# Nanobody mutations at an aromatic and acidic site on a nucleotidyl transferase domain

A phenylalanine projects from a helix of the target, and the starting nanobody surrounds it with side chains from its framework and all three CDR loops. The target is a polymerase nucleotidyl transferase domain-containing protein from the FCB group.

Target sequence: MILIERHIKSIAALCRKYKVNRLFVFGSVLTDRFNDGSDIDMVVDFKKDEVEDYFDNYFDFKYSLQDLFGREVDLVEEQTIRNPYFRKSVDSTKQLIYG

Starting nanobody: QVQLVESGGGVVQPGRSLRLSCAASGFPIENYDMGWYRQAPGKQRELVASILARFGSTNYADSVKGRFTISRDNSKNTMYLQMNSLKPEDTAVYYCAKITFRYGRGREDYWGQGTQVTVSS

The predicted pose of the binder on its target:
């Protein structure tokens, strides 16, 4: 969480720019196992009515976050989570950071 | 060298199916976000399906959702697009794409030569 808190103002600015409704973190970033080699796992929900080109918006947002953190971001779209086991795991551990 | 080679296009009647293939070389496809673009005459190129690195999450444009399925076979380094219930508005050149990022420059997409899909009676 320290890495997220350090960048929270920049994260909020990116979320406004790319029309994010809600942004969550999950996985190792919330645990003591998080380290300099760890990816950042996130779930995103966009304000789709405000987004002109959804795919470009998604990838530009994802890669802006990667540029900000200097590491890989696994950005999962809320509406694409279809595996009920994965959904349950994410929902039980995720933490809201924007929205 | 990075190469993407699309195949499987053709002329089909409405309601029929086609399966497009993208043979990739020079990189392992499972390590990158991948997708299918299409470009109809006089239109801008649009991304219609994506499959993400690592988790393999898939997403679709509303116009193809429920009819198209993106998949990959990592052992063959090949991505597929199964296109069912084809409509005349699906007529386009379809491009396999490697969706990439470069620190300091942002997004850089790379795609192949394309394969023509024509849906007409």
């Amino acid at each position: 969480m320290i890495l997220i808190e350090r960048h929270i103002k920049s994260i909020a600015a990116l979320c406004r720019k790319y029309k994010v409704n809600r942004l969550f973190v999950f996985g190792s970033v919330l645990t003591d196992r998080f380290n300099d080699g760890s990816d950042i796992d996130m779930v995103v929900d966009f304000k789709k009515d405000e987004v002109e080109d959804y795919f470009d918006n998604y990838f530009d947002f994802k890669y802006s976050l990667q540029d900000l953190f200097g590491r890989e971001v696994d950005l999962v779209e809320e509406q694409t989570i279809r595996n009920p086991y994965f959904r349950k795991s994410v929902d039980s551990t995720k933490q809201l950071i924007y929205g | 060298q990075v190469q993407l080679v699309e195949s499987g296009g053709g002329v089909v009647q409405p309601g029929r199916s086609l399966r497009l293939s993208c043979a990739a070389s020079g990189f392992p496809i499972e390590n990158y976000d991948m997708g299918w673009y299409r470009q109809a005459p006089g239109k801008q190129r649009e991304l219609v399906a994506s499959i993400l690195a690592r988790f393999g999450s898939t997403n679709y444009a509303d116009s193809v959702k429920g009819r198209f399925t993106i998949s990959r076979d990592n052992s063959k380094n090949t991505m597929y697009l199964q296109m069912n219930s084809l409509k005349p508005e699906d007529t386009a050149v379809y491009y396999c794409a490697k969706i990439t990022f470069r620190y300091g420059r942002g997004r850089e997409d790379y795609w192949g030569q394309g394969t023509q899909v024509t849906v007409s009676s």

Residues are numbered sequentially along each chain, not by an antibody scheme. Every structure and effect here is computed, and no binding has been measured.

That phenylalanine, target F59, shares a helical surface with F55, Y58, Y63 and D67. Beside it lie target strands carrying D41, D74, L75, V76 and E77, followed by T80 and the loop residue R82. The binder's CDR3 lies along the helical surface, while CDR2 extends across to the strands. Each design applies its mutations to the running best, initially the starting nanobody.

## S50R

According to the prediction, the S50R variant binds the target better than the starting design. In CDR2, S50 rests against target F55 and F59. Arginine keeps both contacts and adds a salt bridge to target E77, while binder S57 gains a hydrogen bond to target T80. A side chain long enough to span the aromatic patch and E77 probably suits this position. S50R becomes the running best.

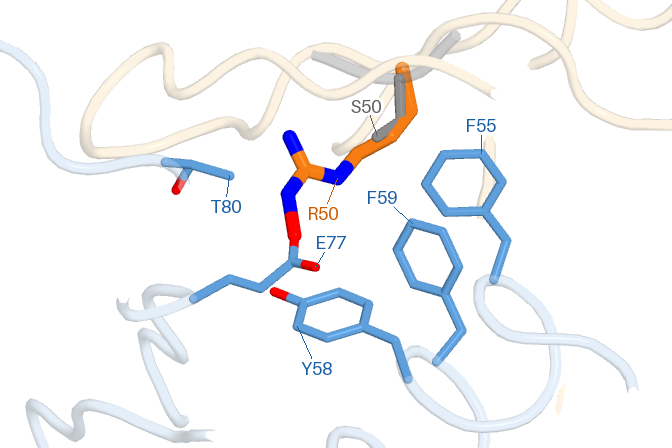
S50R, with the old side chain in gray, the new one in orange, and target F55, Y58, F59, E77 and T80 in blue. These views use one predicted model apiece and draw its polar contacts as dashes; the discussion ignores those that don't recur across predictions.

## T100S

Here is what T100S does to this binder: it leaves predicted affinity about the same. This CDR3 residue only grazes target Y63 as either threonine or serine, so the missing methyl group seems to matter little. The mutation is not kept.

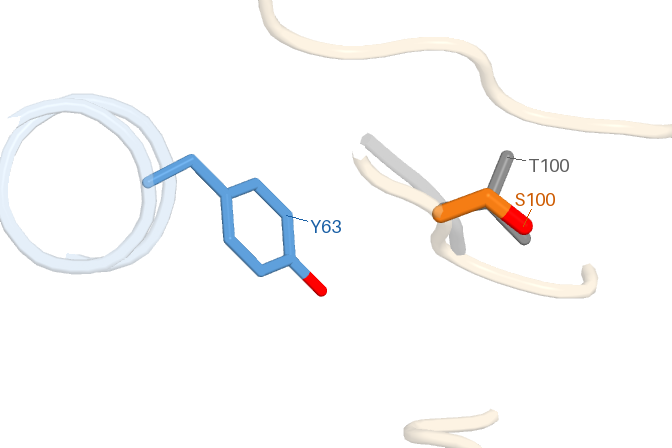
T100S beside target Y63.

## R50D and F101Y

With R50D and F101Y, predicted recognition of the target is far poorer. In the running best, R50 pairs with target E77, and F101 in CDR3 lies against target Y63 and D67. The variant cannot be placed reliably, so its contacts are unknown. Repulsion between aspartate and E77 is plausible, but the two mutations are not separated. Both are dropped.

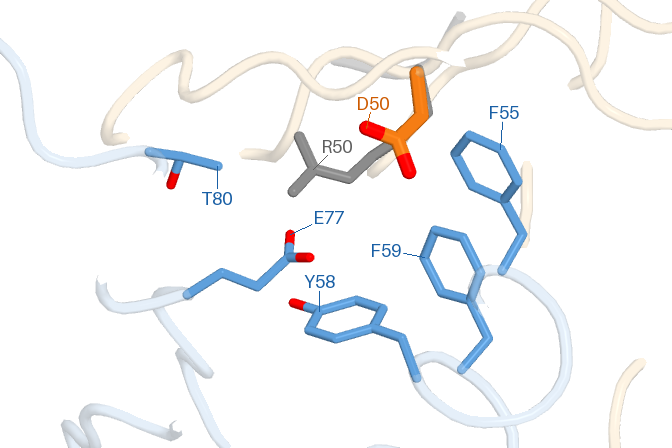
R50D with target F55, Y58, F59 and E77.

## Y103K

Next is Y103K, and computed affinity is roughly maintained. In CDR3, Y103 touches target D67 and G70 and hydrogen-bonds to the backbone of R71. Lysine merely brushes D67. Losing those contacts at no clear cost suggests that this edge of the interface contributes little. The running best keeps Y103.

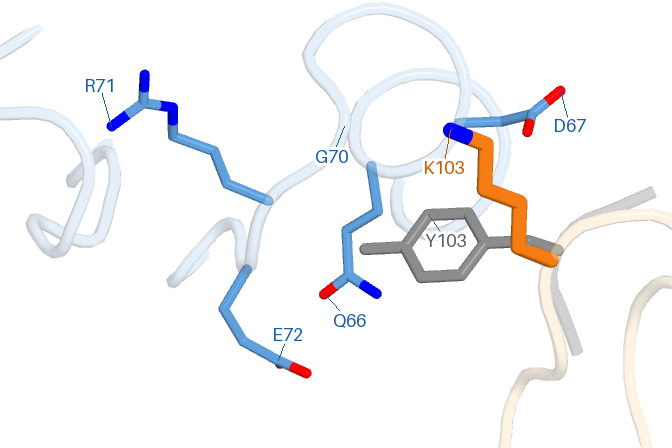
Y103K with target Q66, D67, G70, R71 and E72.

## L52Y and I99W

Together, L52Y and I99W are expected to leave the binder holding the target far less tightly. L52 in CDR2 sits against target Y58 and F59, while I99 in CDR3 meets target F59 and Y63. No dependable bound arrangement emerges for the variant. The larger rings may crowd this aromatic surface, though either could be responsible. Neither is kept.

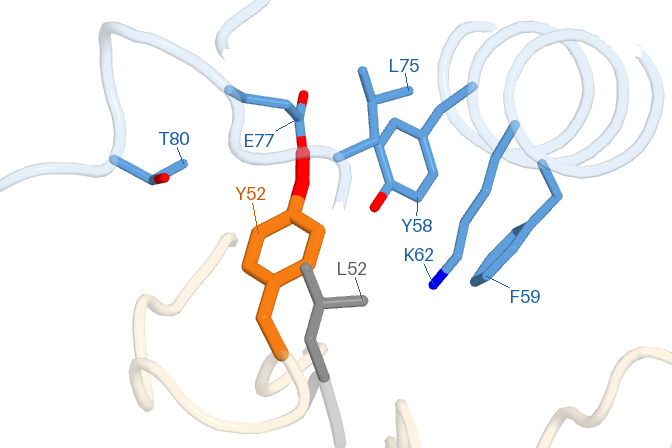
L52Y with target Y58, F59, K62 and L75.

## S57N and T100S

The variant with S57N and T100S gains a great deal of predicted affinity. In CDR2, S57 hydrogen-bonds to target T80, whereas asparagine's longer amide engages both its side chain and its backbone. Nearby, the backbone of binder T58 gains a hydrogen bond to target R82, and binder F55 reaches target D41.

Binder S100 still only skims target Y63. Because T100S alone makes no clear difference in the same background, S57N probably drives the gain. Both mutations enter the running best.

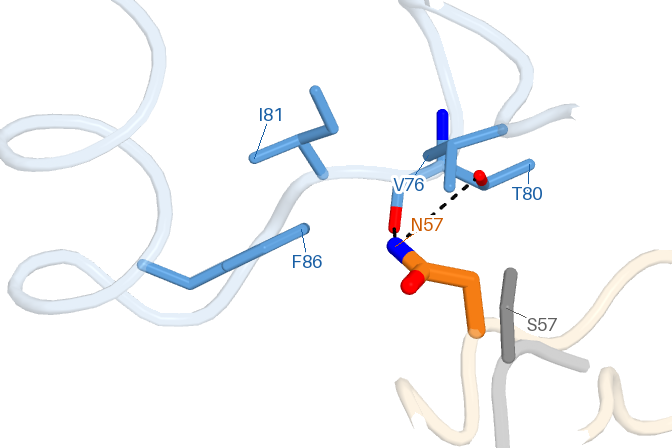
S57N with target V76, T80, I81 and F86.

## N57L and T58I

The prediction has the variant with N57L and T58I binding worse than the running best. L57 leans on target V76, but its hydrocarbon side chain cannot replace the hydrogen bonds to T80. Binder I58 scarcely reaches T80, and the backbone bond to target R82 disappears. Loss of this polar network likely explains the decline, with each mutation's share unknown. N57 and T58 stay.

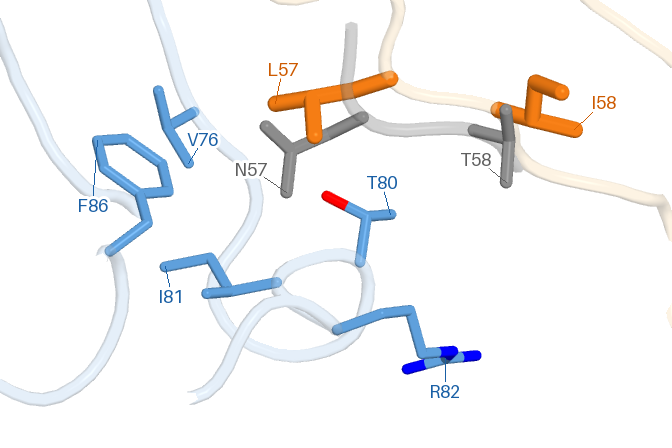
N57L and T58I with target V76, T80, I81, R82 and F86.

## I99N

The effect of I99N on this binder is to lower its modelled affinity. Isoleucine lies against target F59 and Y63, while asparagine retains only F59. A polar amide is probably a poorer partner for these rings than a branched hydrocarbon, and is costlier to shield from water. I99 stays.

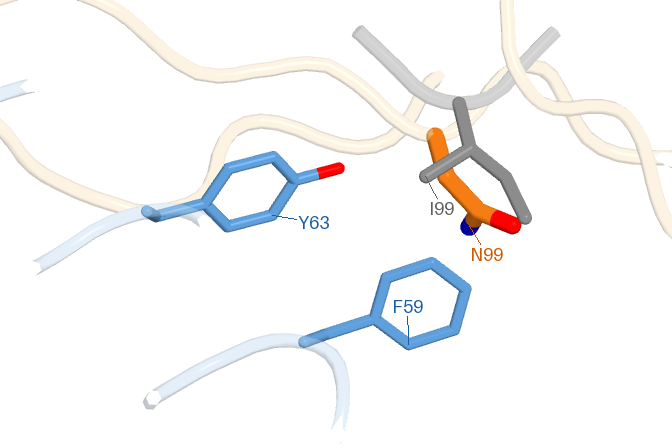
I99N with target F59 and Y63.

## L52F and Y103N

In the variant carrying L52F and Y103N, computed recognition is much poorer. L52 now contacts target Y58 and V76, and binder Y103 contacts target D67, but the variant has no trustworthy placement to compare. The tolerance of Y103K points suspicion at a rigid ring at binder position 52, although asparagine at 103 is not tested alone. Both mutations are discarded.

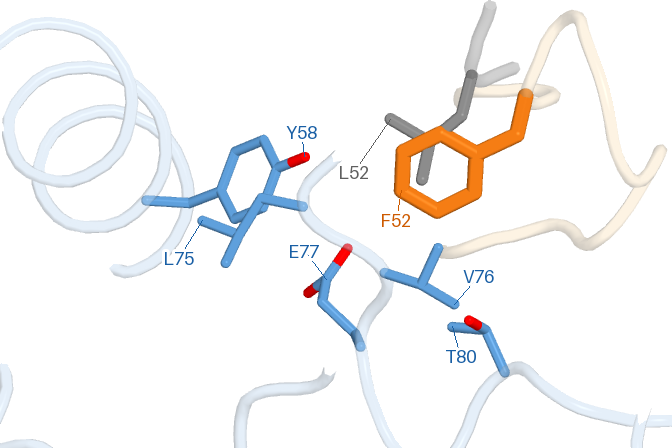
L52F with target Y58, L75, V76 and E77.

## N59S

With N59S, predicted affinity worsens. In CDR2, N59 fits against target F55 and T80 and hydrogen-bonds to E77. Serine keeps only the F55 contact, and binder T58 loses its backbone bond to target R82. Although polar, serine appears too short to do the amide's job. N59 is retained.

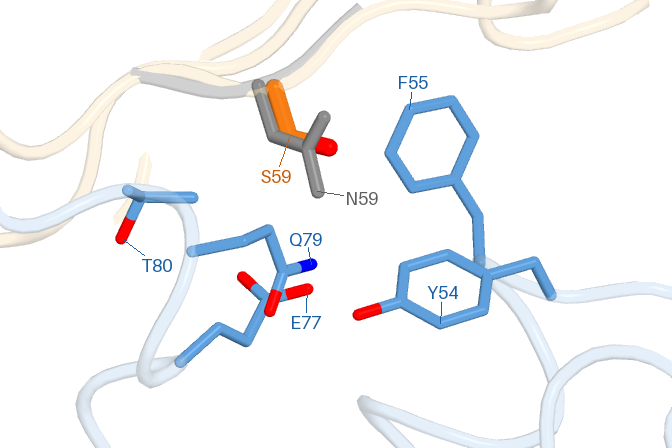
N59S with target Y54, F55, E77, Q79 and T80.

## R54D

R54D is expected to leave the nanobody binding much less tightly. In CDR2, R54 forms salt bridges with target D39 and D74. Aspartate removes both and places a negative charge close to D74. Neighboring binder F55 also loses contact with target D41 and D74. This acidic patch most likely needs a positive partner, and the running best keeps R54.

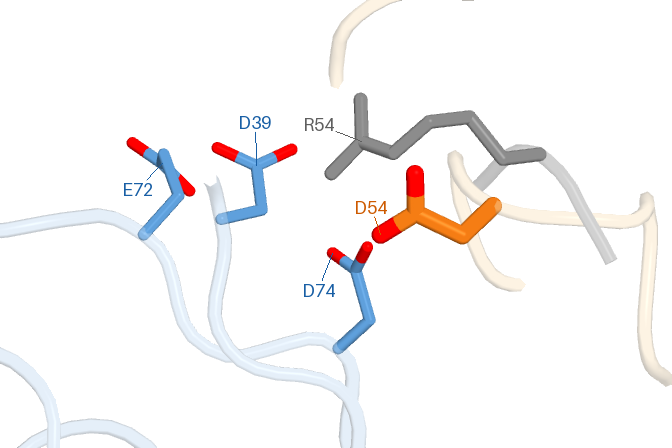
R54D with target D39, E72 and D74.

## T58F and I99M

The variant with T58F and I99M loses much of its predicted affinity. F58 gives up the backbone bond to target R82 and makes only glancing contact with T80 and R82. Binder M99 keeps target F59 but loses Y63. Contacts also thin at binder D33, L52 and F55. With disturbances on both sides of the interface, neither mutation can be singled out, and neither is kept.

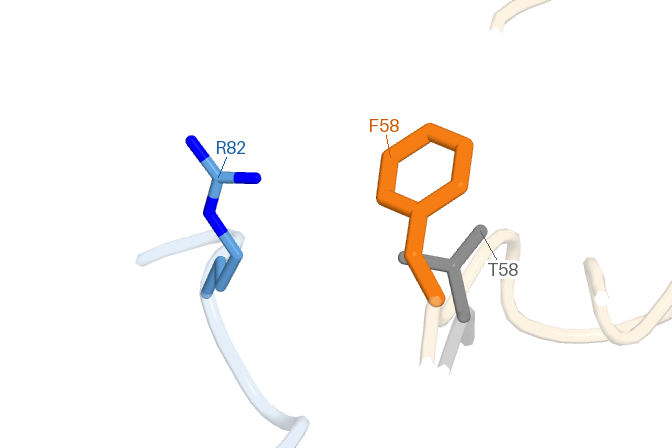
T58F beside target R82.

## L52M and F101Y

According to the prediction, the variant with L52M and F101Y binds better than the running best. Where leucine touches target Y58 and V76, flexible methionine lies along the strand at D74, L75 and V76. Binder Y101 keeps its ring against target Y63 and D67, loses Q66, and adds a hydrogen bond to D67. Binder R50 also gains a hydrogen bond to target Y58. Either mutation could supply the benefit, and both join the running best.

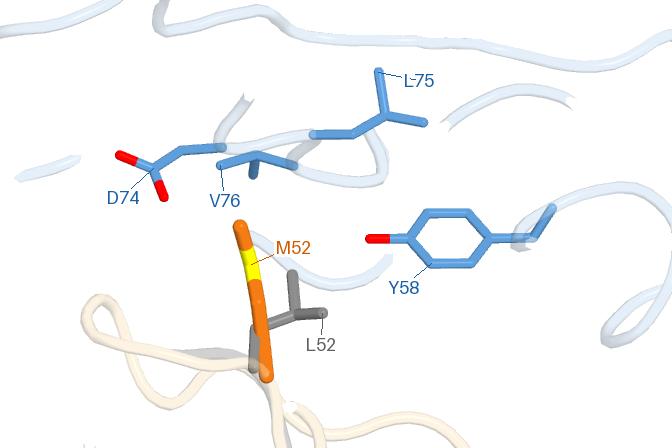
L52M with target Y58, D74, L75 and V76.

## R50N and S100D

Here is what R50N and S100D do: they sharply lower computed affinity. R50 engages target Y58, F59 and E77, whereas binder S100 hardly meets target Y63. The variant's placement is too uncertain to read. Asparagine may lack the reach needed at position 50, but the new charge at 100 could also hurt. Both are dropped.

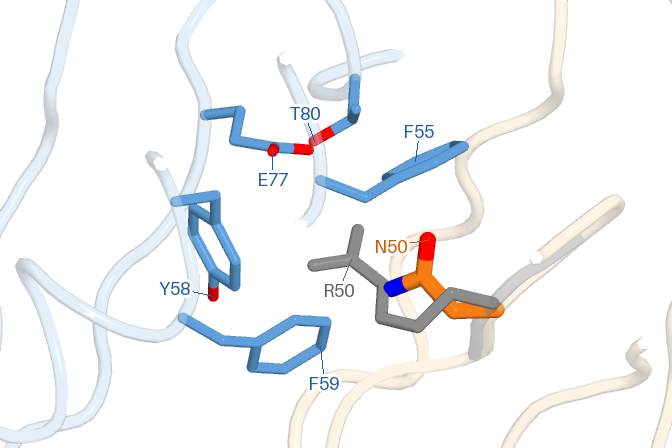
R50N with target F55, Y58, F59 and E77.

## R50S and M52L

With R50S and M52L, which restore two starting residues, modelled recognition is far poorer. Serine only grazes target F55 and F59, losing the bonds to Y58 and E77. Leucine withdraws from the target's strand to Y58 and F59. The loss agrees with the earlier benefit of S50R, though it does not isolate the value of methionine. R50 and M52 stay.

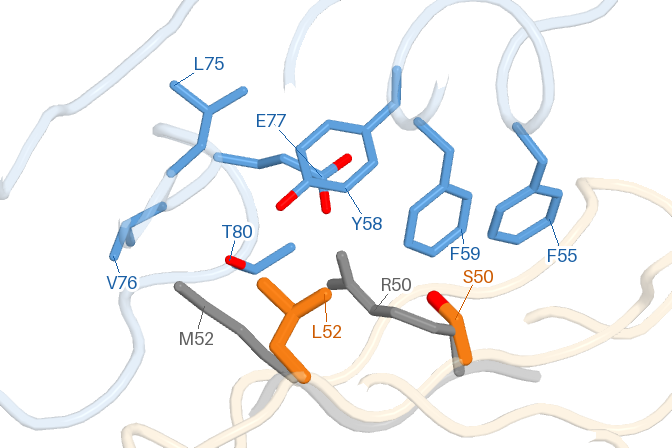
M52L and R50S with target F55, Y58, F59, L75, V76 and E77.

## M52V

For M52V, predicted affinity falls. Valine makes only faint contact with target Y58 and L75, in place of methionine's packing from D74 to V76. Binder R50 also loses its hydrogen bond to target Y58. A short, branched side chain seems unable to fill this space, so M52 remains.

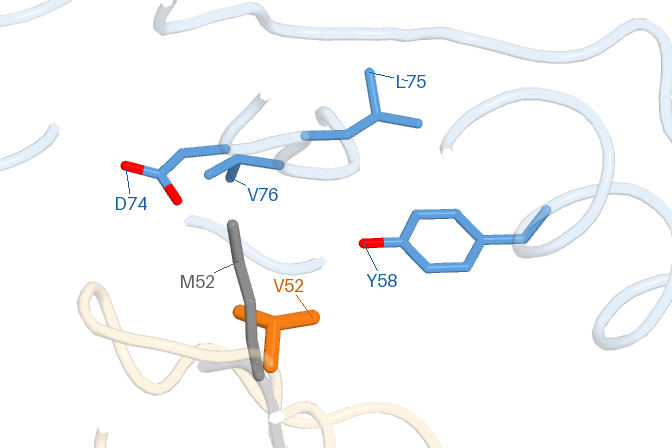
M52V with target Y58, D74, L75 and V76.

## R50F and R54K

R50F and R54K are expected to leave binding about as tight as in the running best. F50 replaces arginine's polar bonds with packing across target F55, Y58, F59 and E77. Binder K54 forms salt bridges to target D41 and D74, where arginine pairs with D39, E72 and D74.

Broad packing may substitute for the salt bridge at position 50 while lysine preserves the charge at 54, although a gain at one could mask a loss at the other. The running best is unchanged.

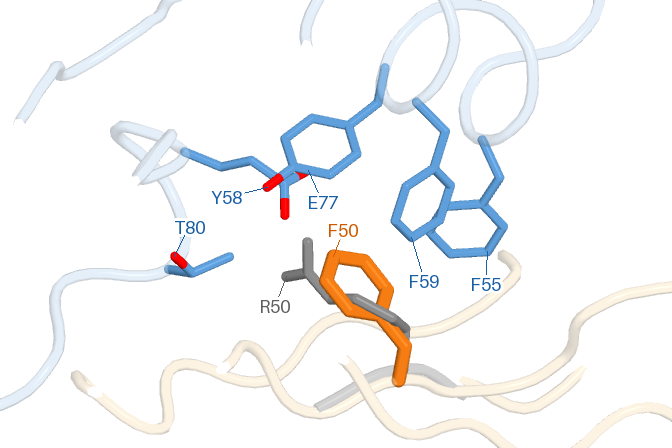
R50F with target F55, Y58, F59 and E77.

## F55V and N59L

The variant with F55V and N59L suffers a large loss of predicted affinity. Binder F55 covers target F26, D41, D74, V76 and F86, and the smaller valine no longer reaches F26 or D41. Binder L59 touches target Y54, F55 and T80 but lacks asparagine's hydrogen bond to E77. The backbone bond from binder T58 to target R82 also goes. Both mutations plausibly contribute, and neither is kept.

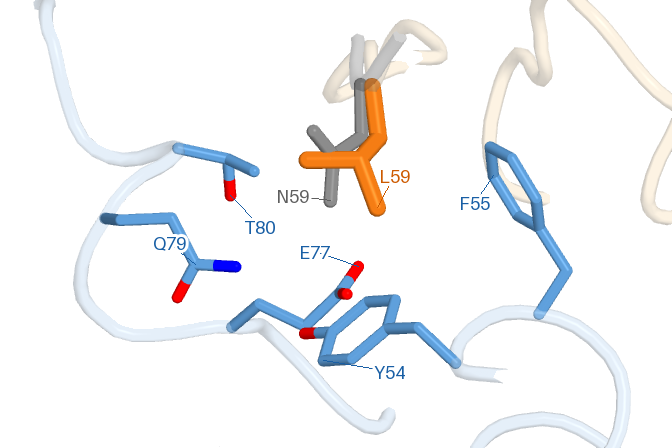
N59L with target Y54, F55, E77, Q79 and T80.

## The resulting design

The best design overall carries S50R, L52M, S57N, T100S and F101Y. It is predicted to bind far better than the starting nanobody, and its interface is modelled with confidence.

Final sequence: QVQLVESGGGVVQPGRSLRLSCAASGFPIENYDMGWYRQAPGKQRELVARIMARFGNTNYADSVKGRFTISRDNSKNTMYLQMNSLKPEDTAVYYCAKISYRYGRGREDYWGQGTQVTVSS

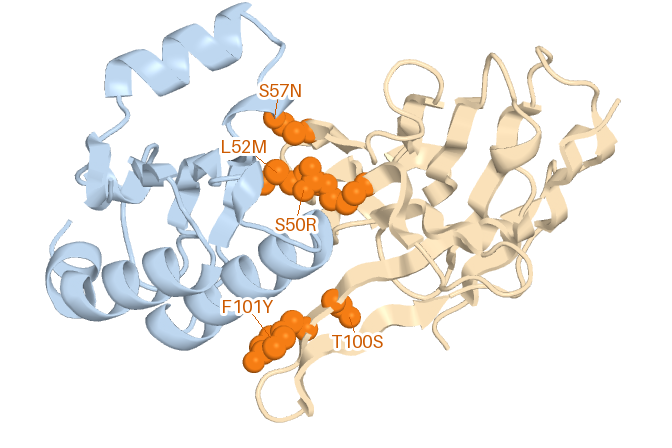
The final complex, with the target in pale blue, the binder in pale orange, and side chains that differ from the start as orange spheres.

## What this target wants from a binder

The predictions favor an interface carried largely by CDR2. Binder position 50 does best with a large side chain spanning target F59 and E77: arginine, or possibly phenylalanine, tested only alongside R54K. Position 52 favors methionine over valine along the target's strand. Position 54 calls for a positive charge near target D74, with binder F55 providing broad packing beside it. Asparagines at 57 and 59 supply hydrogen bonds to target T80 and E77, and binder T58 adds a backbone bond to target R82.

Along the helix, the favored design places nonpolar I99 on target F59 and Y101 against target Y63 and D67. Binder D33 and R107 form salt bridges to target K62 and D56 respectively, but their importance is untested. Binder positions 100 and 103 tolerate the single mutations tried.

The predictions argue against a negative charge at binder position 54, valine at 52, serine at 59 and asparagine at 99. On the weaker evidence of paired mutations, they also discourage small or acidic residues at 50, aromatic rings at 52 or 99, a smaller side chain at 55, and hydrophobic replacements from 57 to 59.